Interviewer: A methionine sits in a loop of this site on the molybdopterin synthase sulfur carrier subunit from Clostridia. The binder is an antibody Fv, numbered sequentially along each chain.

The target is: MQVKVKLLGILSFTYPAFSKFRYVEIEKGETVRDLQERLGLPVNEVHFISVNGKMVEEDYVLSDKDEVIFFPNVSGG

The starting design is: VH: QVQLVQSGAEVKKPGASVKVSCKAFGYTFTDYFIHWVRQAPGQGLEWVGWIDANNGSTNYAQKFQGRVTMTRDTSISTAYMELSRLRSDDTAVYYCARFDLRKLAADIWGQGTMVTVSS VL: DIQMTQSPSSVSASVGDRVTIACRASESIGSYLNWYQQRPGKAPQLLIYAASTLQSGVPSRFSGSGSGTDFTLTINSLQPEDFATYYCQQVLSLRSTFGGGTKLEIK

In silico complex, binder last:
Amino acid sequence: MQVKVKLLGILSFTYPAFSKFRYVEIEKGETVRDLQERLGLPVNEVHFISVNGKMVEEDYVLSDKDEVIFFPNVSGG
Amino acid sequence: QVQLVQSGAEVKKPGASVKVSCKAFGYTFTDYFIHWVRQAPGQGLEWVGWIDANNGSTNYAQKFQGRVTMTRDTSISTAYMELSRLRSDDTAVYYCARFDLRKLAADIWGQGTMVTVSS
Amino acid sequence: DIQMTQSPSSVSASVGDRVTIACRASESIGSYLNWYQQRPGKAPQLLIYAASTLQSGVPSRFSGSGSGTDFTLTINSLQPEDFATYYCQQVLSLRSTFGGGTKLEIK
């Protein structure tokens, strides 16, 4: 199974391979949290996650061809 | 001291393009998104799209897809919205707004730019 | 796209009144809902985010409630400066949408 992954904001500079959508292999039952861990995205660097254009919680179970976007945890002023 | 300052009013003919600028002051421009929202005279707010000020990634409302282009210049902390193939129903005040990703909300708004499209 | 319906479209009230404004989403949006105030001739201002969290500097007479599809903005003890138009906005989707607005007028 595959999903498309993109990073926004400062995450795209830290992890430039995902500045555009890239396919990532996933296993059946894999959650957004599991994917985040495999990609090496620290919990404190991601604030919101969207799947197919809608925000989800980290326990969301991924499906084949899902479009996943990770939003940075930016420091407010 | 935190503010967004937009370019001045524009009068355009149908079929032309307009480019509105939005300059940020008093905060780190690249830490936020910029949303663009328009309001036709006497009407409600209509979301046009957003740009990630850091990497230039965009997302547009379906009705503007293919006619709107959002860009930014980080060296001068300025966002731009260009709307092409203008029609009379594009007449509106165009706002830029700083969108805080921690809130998922527009917490600072520009003063608005009136764009009038008339034949 | 997610449709946001506000009701009423306008309401007349007096200073000191309690006013409730409703916003309904066409599908569940969780708590991904903002409220904005727009005074005549001015840019909108953020009032409430995450359905119920007041923005810094917003008076405590404002409150937001709801989740899923049905949301309310409540103004306790209306003040002269509260006569404005109020908009809800969903931010569940990357393609955000606004409600049609509720104009609050002095009676």

What are we judging the variants on?

Designer: Every structure and binding outcome here is a computed prediction, with nothing measured.

Interviewer: In which direction does heavy-chain N54F push binding?

Designer: Sharply upward, in the prediction. With asparagine at this CDR-H2 position, the antibody has no reliable placement on the target. Phenylalanine settles against the target's Gly9, Ile10 and Phe13, probably giving the loop a hydrophobic anchor. This becomes the best design so far.

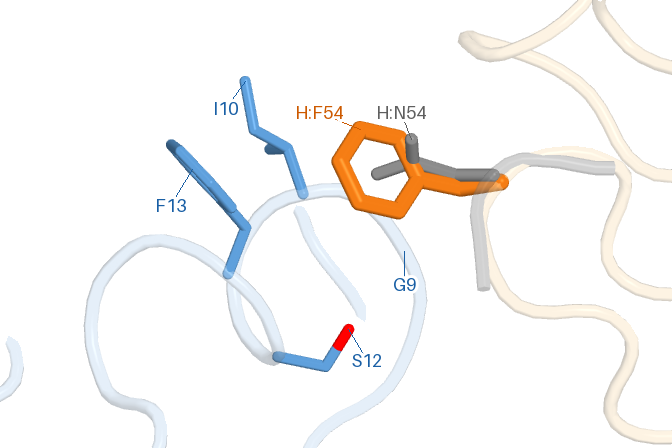
Heavy-chain N54F, with the old side chain gray, the new one orange, and target Gly9, Ile10, Ser12 and Phe13 blue. Dashes in these pictures mark polar contacts in a single prediction; the discussion ignores those that don't recur across predictions.

Interviewer: What is the impact of light-chain E27Y?

Designer: Predicted binding strength decreases greatly. The CDR-L1 glutamate forms a salt bridge with target Lys54. Tyrosine cannot supply that negative charge, which may be why the binding mode becomes uncertain. Glutamate stays.

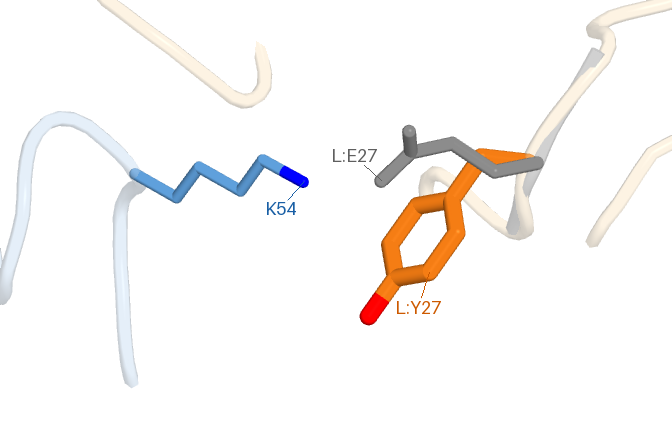
Light-chain E27Y, overlaid on the earlier design's pose, with target Lys54.

Interviewer: How does heavy-chain R102L look?

Designer: Very poor; modelled binding deteriorates badly. This CDR-H3 arginine lies against target His47, Val74 and Ser75, while the leucine variant finds no dependable pose. That partly polar surface seems to suit a long side chain with a polar tip, so arginine remains.

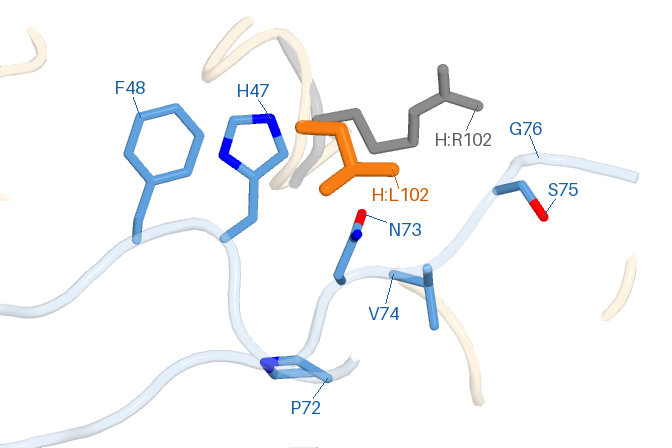
Heavy-chain R102L, overlaid on the earlier design's pose, near target His47, Val74 and Ser75.

Interviewer: What verdict would you give light-chain L92F?

Designer: Favourable; predicted binding goes up. Both residues, in CDR-L3, rest against target Lys54 and Met55 and make a backbone-to-backbone hydrogen bond with the methionine. The larger ring may cover them more fully, though heavy-chain Ser57 also gains a hydrogen bond to target Lys6. The edit is carried forward.

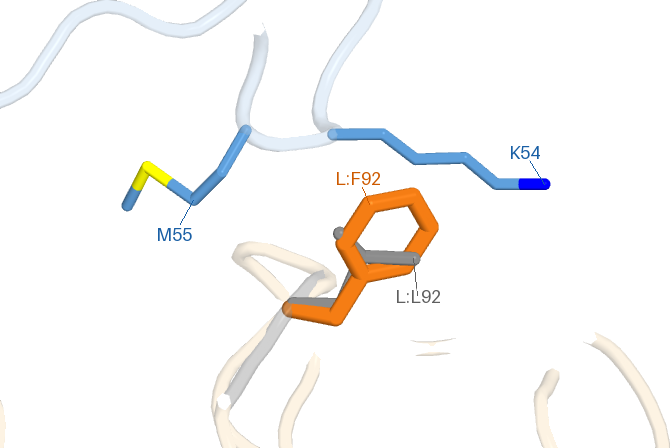
Light-chain L92F with target Lys54 and Met55.

Interviewer: Does heavy-chain L104N favour or disfavour binding?

Designer: It disfavours computed binding. The CDR-H3 leucine contacts target Phe48 and Met55, whereas asparagine keeps only Phe48. A polar amide is presumably a poorer partner for this greasy pair. Heavy-chain Trp50 gains packing against target Leu8, but the edit is still dropped.

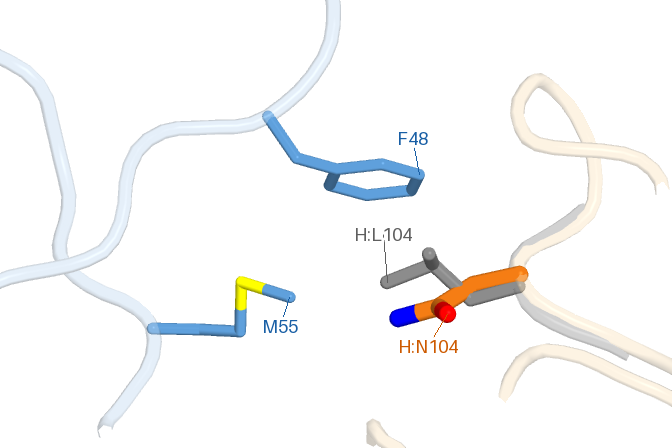
Heavy-chain L104N with target Phe48 and Met55.

Interviewer: What does light-chain Y32S do?

Designer: It greatly weakens predicted binding. The CDR-L1 tyrosine leans on that same target pair, Phe48 and Met55. Serine is probably too small to cover them, and the antibody's placement becomes unreliable. Tyrosine is retained.

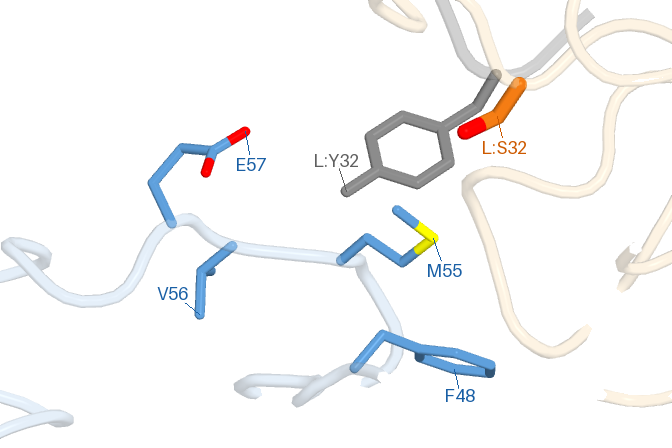
Light-chain Y32S near target Phe48, Met55, Val56 and Glu57.

Interviewer: Which way does light-chain Y32I move binding?

Designer: Far downward, as modelled, so it is set aside. Isoleucine keeps target Met55 but loses Phe48. Elsewhere, heavy-chain Tyr32 loses its hydrogen bond to the backbone of target Gly77. Being hydrophobic appears insufficient at this light-chain position.

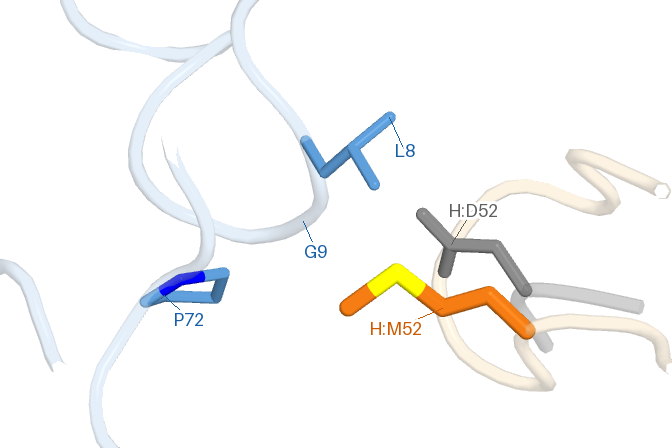
Heavy-chain D52M near target Leu8, Gly9 and Pro72.

Interviewer: Just before that isoleucine trial comes heavy-chain D52M, made from the same design. What is its impact?

Designer: Predicted binding strength falls steeply. The CDR-H2 aspartate hydrogen-bonds to the backbone of target Gly9, and with methionine no convincing pose emerges. A short carboxylate is well suited to accepting a backbone hydrogen bond, a role the longer, nonpolar side chain probably cannot fill. Like light-chain Y32I, this edit is not carried forward.

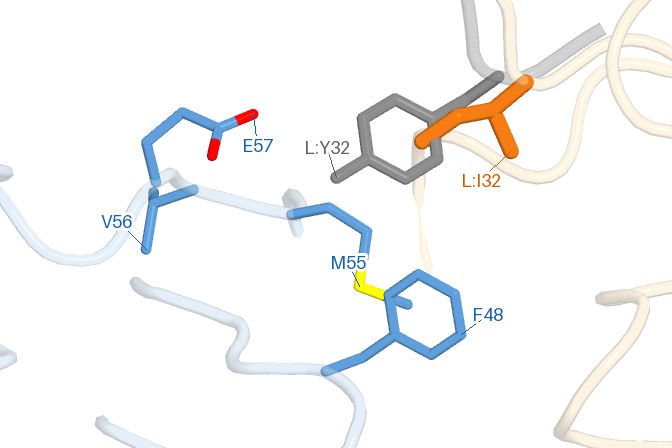
Light-chain Y32I near target Phe48, Met55, Val56 and Glu57.

Interviewer: How does light-chain Y32F look?

Designer: Unremarkable, with predicted binding about unchanged. Phenylalanine covers target Phe48 and Met55 as tyrosine does, suggesting that the ring matters and the hydroxyl adds little. The best design so far keeps tyrosine.

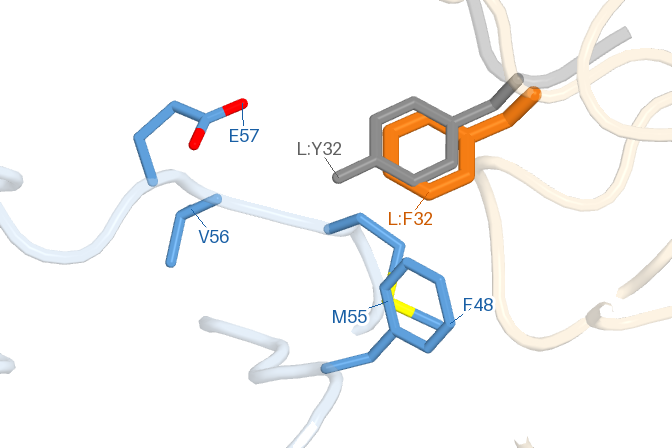
Light-chain Y32F near target Phe48, Met55, Val56 and Glu57.

Interviewer: And your verdict on light-chain Y32Q?

Designer: Strongly unfavourable; computed binding goes well down. Glutamine only grazes target Phe48 and gives up Met55, and heavy-chain Leu104 loses that methionine too. The aromatic ring may help hold both chains against this patch, and it stays.

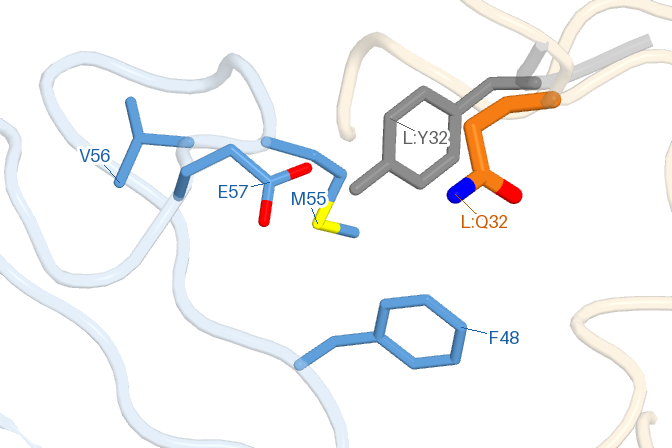
Light-chain Y32Q near target Phe48, Met55, Val56 and Glu57.

Interviewer: Does heavy-chain F54L help or hinder binding?

Designer: It hinders predicted binding. Leucine reaches the same target residues, Gly9, Ile10 and Phe13, so the contacts alone don't explain the drop. A broad, flat ring may simply fit there more closely. Phenylalanine is kept.

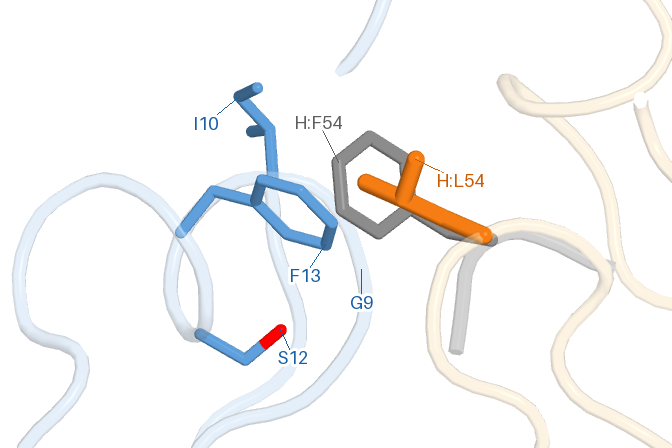
Heavy-chain F54L with target Gly9, Ile10, Ser12 and Phe13.

Interviewer: What does heavy-chain D31N do?

Designer: It strengthens modelled binding and joins the best design so far. Either residue at this CDR-H1 position merely brushes target Val74 and Ser75. Removing a negative charge at the interface's edge could help, but the contacts offer no clear reason.

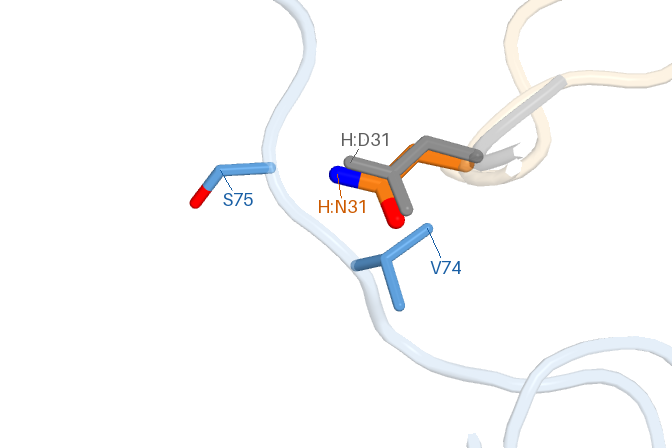
Heavy-chain D31N with target Val74 and Ser75.

Interviewer: In which direction does heavy-chain S57G push binding?

Designer: Downward, by prediction. In the best design so far, this CDR-H2 serine lightly touches target Lys6 and Leu8. Glycine makes no lasting contact and may loosen the loop. Heavy-chain Arg102 gains a hydrogen bond to target Ser75, apparently without making up the loss. Serine stays.

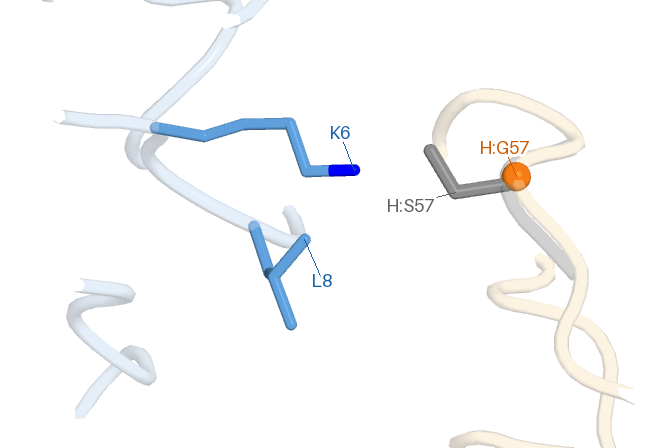
Heavy-chain S57G with target Lys6 and Leu8.

Interviewer: What impact does light-chain S93N have?

Designer: Expected binding strength decreases sharply, so the edit is dropped. Serine and asparagine both skim target Gly53 and Lys54 from CDR-L3, which explains little. However, heavy-chain Arg102 loses its backbone hydrogen bond to target His47, so the bulkier residue may shift the wider interface.

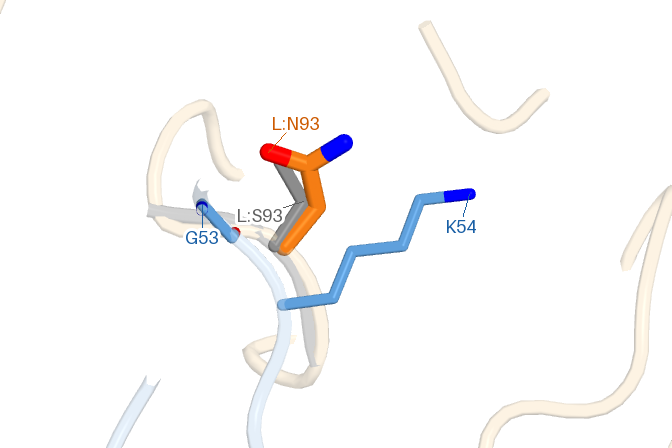
Light-chain S93N with target Gly53 and Lys54.

Interviewer: How does heavy-chain W50M look?

Designer: Poor; predicted binding deteriorates. The CDR-H2 tryptophan has only a glancing contact with target Leu8, and methionine maintains none. Heavy-chain Arg102 also stops packing against target His47, hinting that the large ring supports neighbouring loops. Tryptophan remains.

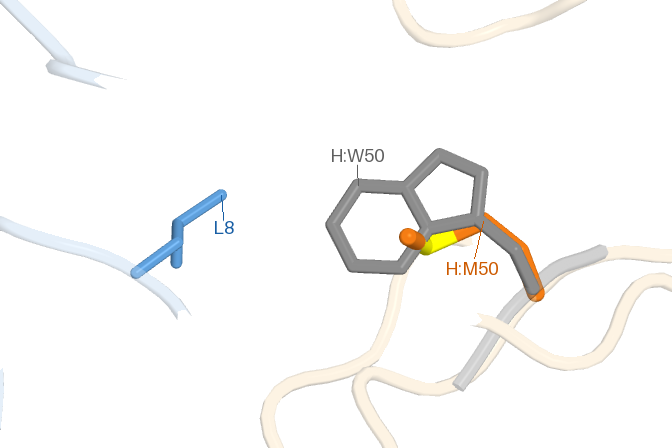
Heavy-chain W50M with target Leu8.

Interviewer: Which design ranks highest overall?

Designer: The one combining heavy-chain D31N+N54F with light-chain L92F. Its predicted binding is far better than the starting design's, and its interface is modelled with confidence.

Its sequence is: VH: QVQLVQSGAEVKKPGASVKVSCKAFGYTFTNYFIHWVRQAPGQGLEWVGWIDAFNGSTNYAQKFQGRVTMTRDTSISTAYMELSRLRSDDTAVYYCARFDLRKLAADIWGQGTMVTVSS VL: DIQMTQSPSSVSASVGDRVTIACRASESIGSYLNWYQQRPGKAPQLLIYAASTLQSGVPSRFSGSGSGTDFTLTINSLQPEDFATYYCQQVFSLRSTFGGGTKLEIK

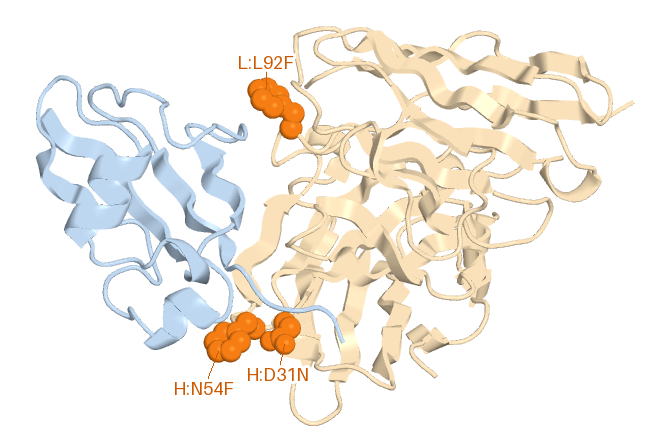
The final complex, with the target pale blue, the binder pale orange, and the side chains changed by heavy-chain D31N+N54F and light-chain L92F as orange spheres.

Interviewer: So what does this target want from a binder?

Designer: The predictions favour hydrophobic cover on two patches. Target Gly9, Ile10 and Phe13 prefer phenylalanine at heavy-chain position 54. Target Phe48 and Met55 prefer tyrosine or phenylalanine at light-chain position 32 together with heavy-chain Leu104, while light-chain Phe92 covers Lys54 and Met55. Heavy-chain Phe33 and light-chain Leu94 also meet target Phe71, though no trial tests them.

Around those patches, they favour specific polar partners: light-chain Glu27 for target Lys54, heavy-chain Asp52 for the target's Gly9 backbone, and heavy-chain Arg102 along target His47, Val74 and Ser75. At heavy-chain position 31, asparagine is preferred to aspartate.

They argue against trading those three charged partners for hydrophobic residues, replacing the contacting rings with nonaromatic side chains, or putting an amide at heavy-chain position 104. They also favour keeping heavy-chain Trp50 and Ser57 and light-chain Ser93, where faint contact does not mean a residue is free to change.